# Nanobody design against a Bacillus Spo0E family phosphatase

The target is a Spo0E family sporulation regulatory aspartic acid phosphatase from Bacillus sp. AFS073361. The site is a helical surface that mixes nonpolar and charged side chains, and the binder is a 124-residue nanobody.

Target sequence: MDLLYIYIKENVKKRQSREMQVVKMKRYNRHLLELEIEVIRSQLIKTASEKGISHPDVLSLSQLLDSRIIALQKSDSPTV

Starting nanobody: QVQLQESGGGLVQAGGSLRLSCTVSGRIREFAILGWFRQAAGKGREFVAAMRWSDGKTYHTDSVKGRFTISKDSAKNTMYLQMNSLKPEDTAVYYCAHRGVEKVGGTYSVVTNWGQGTQVTVSS

All structures and binding outcomes here are computed, not measured. Numbering is sequential along each chain, with no antibody scheme. Each candidate edits the baseline, meaning the best nanobody so far.

## 1. Positions 108 and 110

After tyrosine 108 to arginine and valine 110 to leucine, both in CDR3, the binder is predicted to hold the target far more loosely than the baseline does. Tyr108 originally lies against target Asp57 and Leu61, and Val110 against target Ile40. The candidate has no reliable pose, so the cause is uncertain.

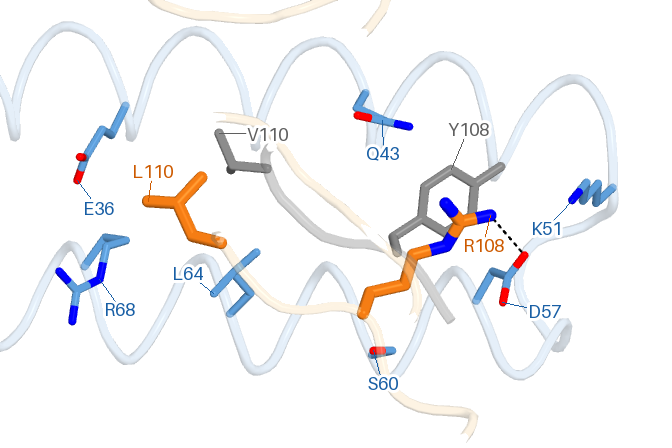
Arg108 and Leu110 near target Asp57, Ser60 and Leu64, with old side chains gray, new ones orange and target residues blue. Throughout, dashed lines are the polar contacts of just the one model drawn; the discussion ignores those that don't recur across predictions.

## 2. Positions 108 and 109

The binder bearing tyrosine 108 to tryptophan and serine 109 to glutamine outperforms the baseline in prediction. Trp108 keeps the contacts with target Asp57 and Leu61 and the backbone hydrogen bond to Ser60, and adds Gln43. Position 109 only grazes target Leu64 either way. The larger ring may cover the surface better, though neither edit is isolated. Both carry forward.

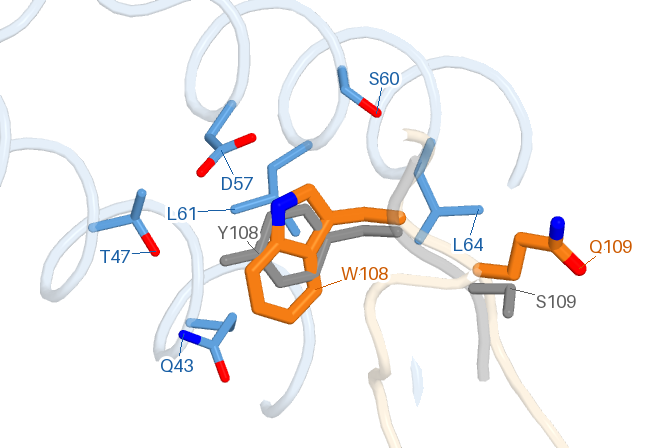
Trp108 and Gln109 with target Gln43, Asp57, Leu61 and Leu64.

## 3. Positions 59 and 107

Changing tyrosine 59 to histidine in CDR2 and threonine 107 to leucine in CDR3 weakens predicted binding. His59 still meets target Leu35 but loses His31, while position 107 remains at the fringe of target Ser60. The pose also shifts, which makes the cause hard to place. The baseline stays.

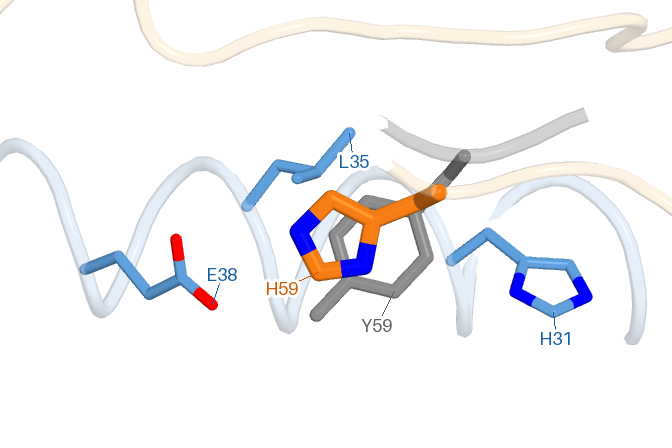
Tyrosine 59 to histidine beside target His31 and Leu35.

## 4. Positions 59 and 101

After tyrosine 59 to phenylalanine and valine 101 to glutamine, the modelled hold is about as tight as the baseline's. Phe59 keeps target His31 but loses Leu35. In CDR3, Gln101 keeps target Ile40 and Gln43 but loses Val39, and binder Val110 trades target Glu36 and Ile40 for Leu64. Neither edit is kept.

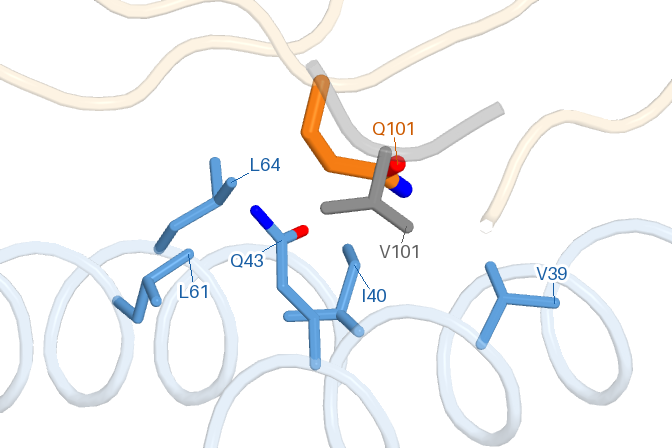
Valine 101 to glutamine among target Val39, Ile40 and Gln43.

## 5. Positions 50 and 52

With alanine 50 to lysine and arginine 52 to glutamine in CDR2, the binder is predicted to fall far short of the baseline, and its placement is uncertain. Ala50 has no steady contact, whereas Arg52 rests on target Leu35 and Val39 and forms a salt bridge with Glu38. Glutamine lacks the charge for that bridge, and lysine may crowd the interface.

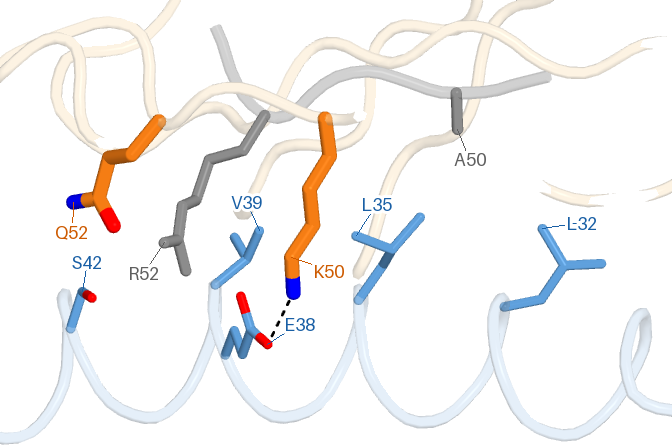
Lys50 and Gln52 near target Leu32, Leu35 and Glu38.

## 6. Positions 59 and 111

Changing tyrosine 59 to glycine and valine 111 to lysine improves predicted binding. Gly59 only brushes target His31 and Leu35, where the ring used to sit, and CDR3 position 111 makes no steady contact before or after. Binder Lys57 gains target Leu35 and Trp108 packs against target Ser60, while Val110 loses target Glu36. These contacts do not clearly explain the gain. Both edits join the baseline.

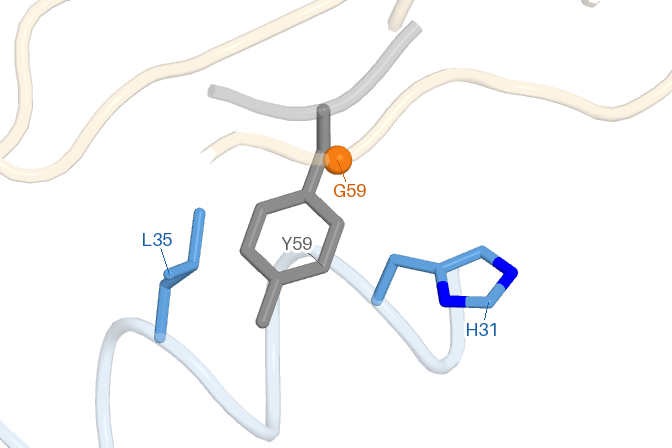
Tyrosine 59 to glycine beside target His31 and Leu35.

## 7. Position 57

After lysine 57 to serine in CDR2, the expected hold is far looser than the baseline's, with no dependable pose. Lys57 lies along target Leu35 and pairs with Glu38. Serine is short and neutral, so this lone edit suggests that lysine's reach, charge or both matter.

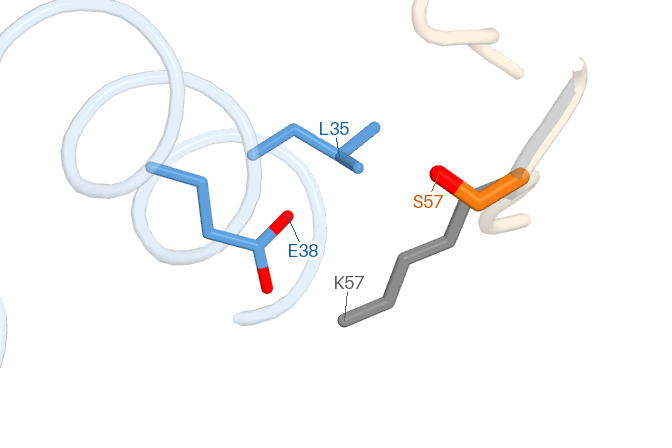
Lysine 57 to serine, laid onto the baseline pose near target Leu35 and Glu38.

## 8. Positions 31 and 110

The binder bearing phenylalanine 31 to leucine in CDR1 and valine 110 to leucine performs like the baseline in prediction. Leu31 keeps target Ser42 and Gln43 but loses Val39 and Lys46, and binder Glu30 loses its salt bridge to that lysine. Leu110 keeps target Ile40 and adds Glu36 and Arg68. Gains and losses may cancel, and the baseline stays.

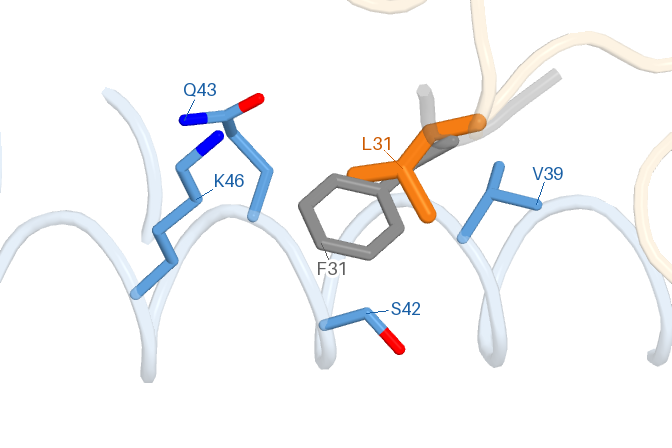
Phenylalanine 31 to leucine with target Val39, Ser42, Gln43 and Lys46.

## 9. Positions 59 and 108

Changing glycine 59 to tyrosine and tryptophan 108 to proline sharply weakens predicted binding and leaves the pose unresolved. Earlier baselines accommodate Tyr59, so proline is the likelier cause. It removes a ring that spans target Gln43, Asp57, Ser60 and Leu61, along with the capacity to donate a hydrogen bond.

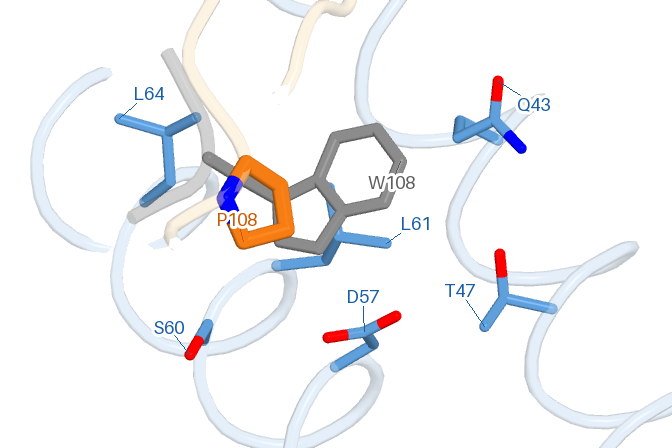
Tryptophan 108 to proline near target Gln43, Asp57, Ser60 and Leu61.

## 10. Positions 31 and 50

After phenylalanine 31 to tyrosine and alanine 50 to leucine, the predicted hold is much looser than the baseline's. No trustworthy pose emerges. Phe31 fits against target Val39, Ser42, Gln43 and Lys46, and Ala50 just reaches target Leu32 and Leu35. Either place may lack room for a larger residue.

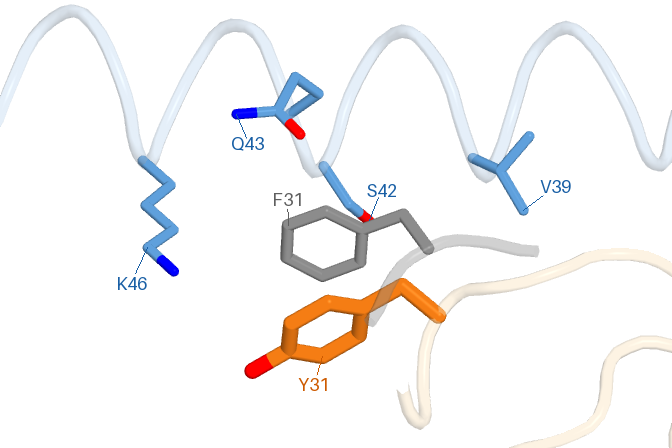
Phenylalanine 31 to tyrosine, laid onto the baseline pose by target Val39, Ser42, Gln43 and Lys46.

## 11. Position 107

The binder bearing threonine 107 to glutamate is predicted to match the baseline. Both residues only skim target Ser60, so the new charge probably has little to act on. The edit is not kept.

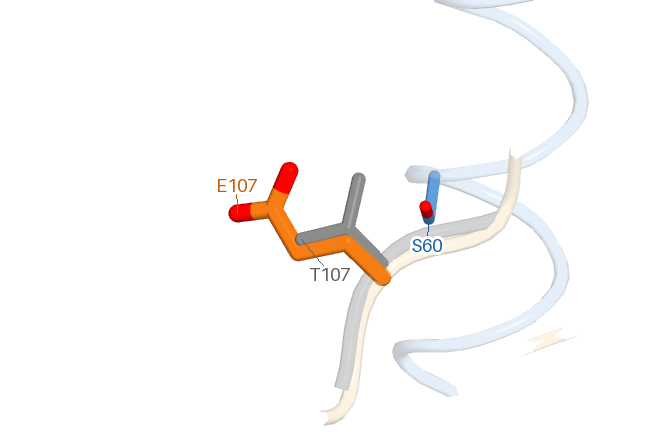
Threonine 107 to glutamate near target Ser60.

## 12. Positions 33 and 99

Changing isoleucine 33 to aspartate in CDR1 and arginine 99 to tyrosine in CDR3 greatly weakens modelled binding, leaving no credible pose. Ile33 sits on target Leu35, Glu36 and Val39, where aspartate would probably meet both nonpolar surface and a like charge. Tyrosine also gives up Arg99's salt bridge to target Glu36, though the effects cannot be separated.

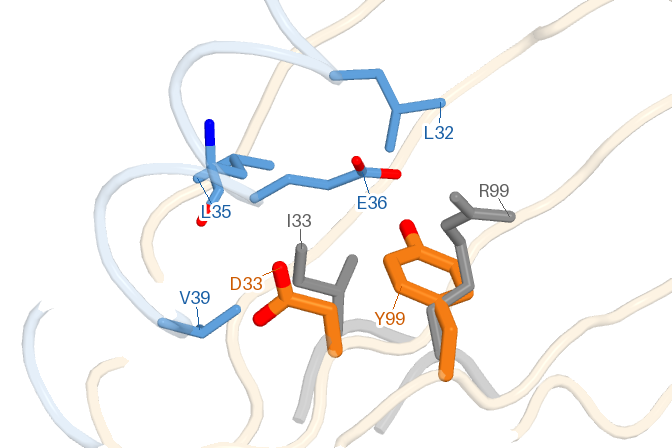
Asp33 and Tyr99, laid onto the baseline pose near target Leu32, Leu35, Glu36 and Val39.

## 13. Positions 31 and 33

After phenylalanine 31 to isoleucine and isoleucine 33 to phenylalanine, the binder is expected to hold far more loosely than the baseline does, and it has no well-defined pose. The original residues both meet target Val39. Swapping them preserves composition, which suggests that shape matters here as well as hydrophobicity.

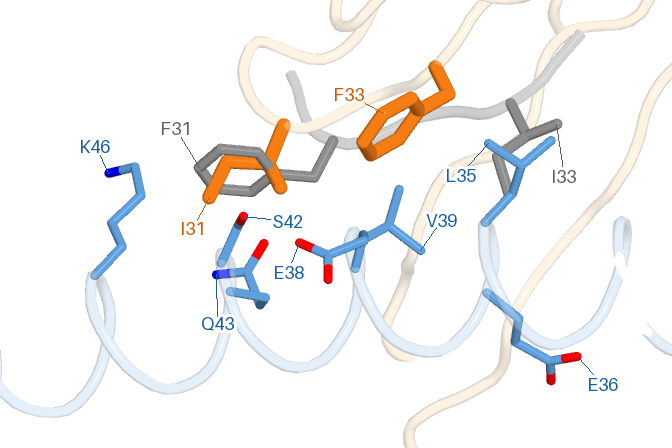
Ile31 and Phe33 near target Leu35, Val39 and Gln43.

## 14. Positions 108 and 109

The binder bearing tryptophan 108 to proline and glutamine 109 to serine underperforms the baseline by a wide predicted margin. Pro108 touches target Asp57, Ser60 and Leu61, but loses Gln43 and the hydrogen bonds to Asp57 and Ser60. Binder Lys57 also loses its bridge to target Glu38. Ser109 restores the starting residue and stays peripheral, so proline is again the likelier cause.

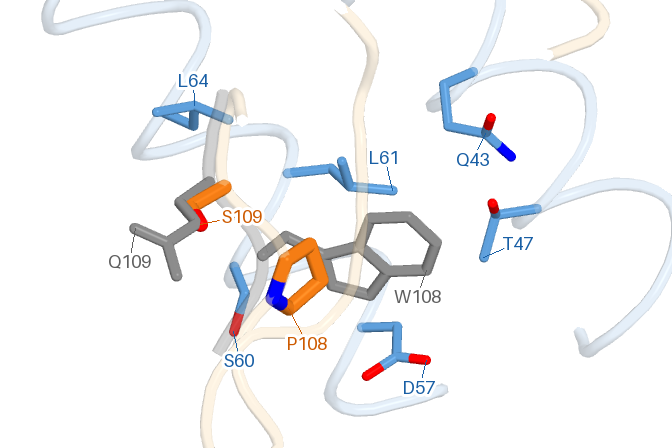
Pro108 and Ser109 with target Gln43, Asp57, Ser60 and Leu61.

## 15. Positions 101 and 107

Changing valine 101 to aspartate and threonine 107 to asparagine severely weakens predicted binding, with no convincing pose. Val101 nestles against target Val39, Ile40 and Gln43, while Thr107 is marginal. Since neutral glutamine is tolerated at 101 in candidate 4, burying a charge there is a plausible cause.

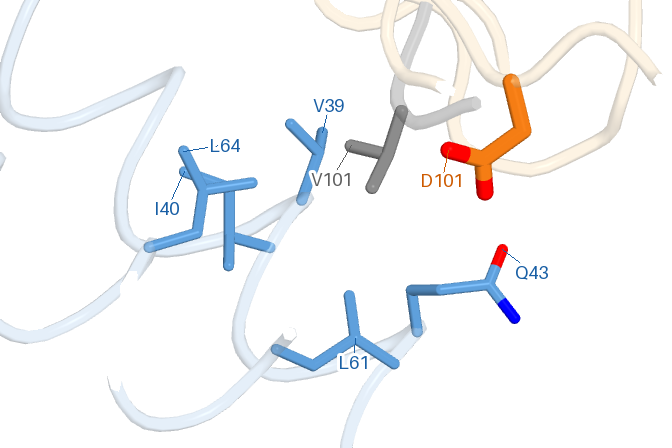
Valine 101 to aspartate, laid onto the baseline pose by target Val39, Ile40 and Gln43.

## 16. Positions 31 and 108

After phenylalanine 31 to tyrosine and tryptophan 108 to glutamine, the computed hold is far looser than the baseline's, and the pose is unreliable. The edits add a hydroxyl near target Val39 and remove the ring over target Leu61. Either could be responsible.

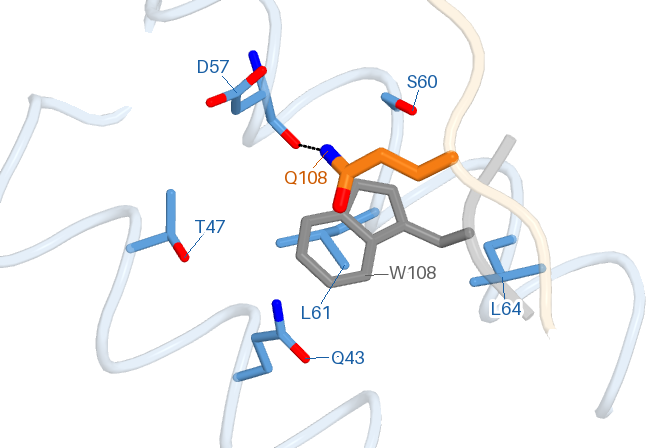
Tryptophan 108 to glutamine near target Gln43, Asp57 and Leu61.

## 17. Position 99

The binder bearing arginine 99 to isoleucine is predicted to outperform the baseline. Arg99 pairs with target Glu36 but also sits near the positive Arg68. Ile99 instead packs against target Leu32, Leu35 and Glu36, so nonpolar contact and relief from repulsion appear to outweigh the lost bridge. The pose shifts: binder Arg45, Phe47 and Ala50 gain target Tyr28, His31 and Leu35 respectively, while binder Phe31 loses target Val39. The edit is kept.

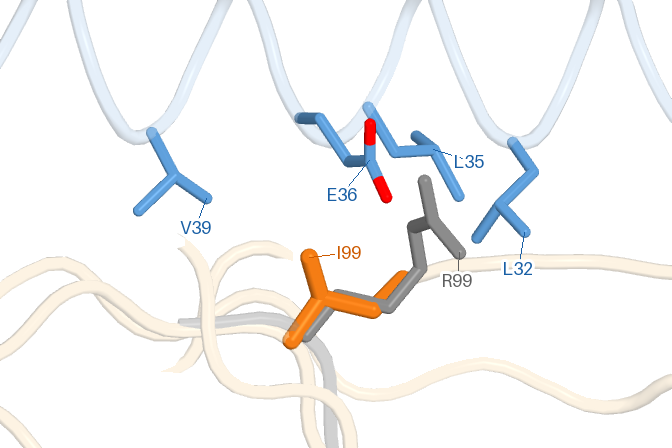
Arginine 99 to isoleucine by target Leu32, Leu35 and Glu36, with the old binder laid onto the new pose.

## What the target wants

Candidate 17 is the best design, carrying Gly59, Ile99, Trp108, Gln109 and Lys111. It is predicted to bind far better than the start, with a confidently modelled interface.

Final nanobody: QVQLQESGGGLVQAGGSLRLSCTVSGRIREFAILGWFRQAAGKGREFVAAMRWSDGKTGHTDSVKGRFTISKDSAKNTMYLQMNSLKPEDTAVYYCAHIGVEKVGGTWQVKTNWGQGTQVTVSS

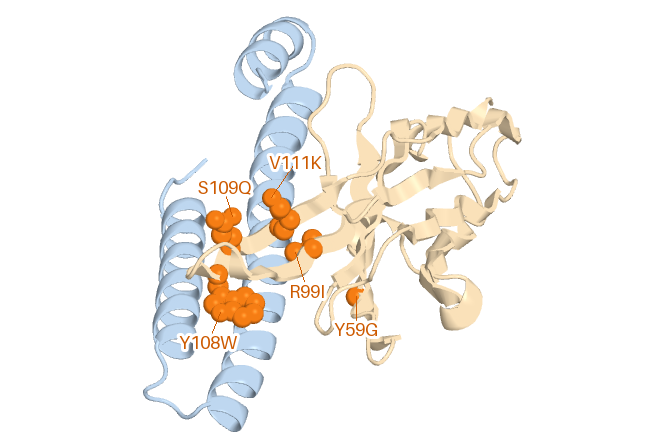
The final complex, with the target pale blue, the binder pale orange and side chains that differ from the start as orange spheres.

The predictions favor nonpolar side chains along target Leu32, Leu35, Val39 and Ile40, supplied by binder Ile33, Ile99, Val101 and Val110. They also favor a large aromatic at binder position 108, over target Gln43, Asp57 and Leu61, and Phe31 beside target Ser42 and Lys46, though leucine passes there when paired with Leu110. The binder's framework adds contacts around target Tyr28 and His31.

Charges appear most useful opposite a partner. In the final model, binder Glu30, Glu46, Arg52 and Lys103 pair with target Lys46, Lys24, Glu38 and Asp57 respectively. Binder Lys57 is worth keeping, although its bridge is absent from that pose.

The predictions disfavor serine at binder position 57. On evidence from paired edits, they also disfavor aspartate at 33 or 101, bulky residues at 50, glutamine at 52, tyrosine at 31, swapping 31 with 33, and nonaromatic residues at 108.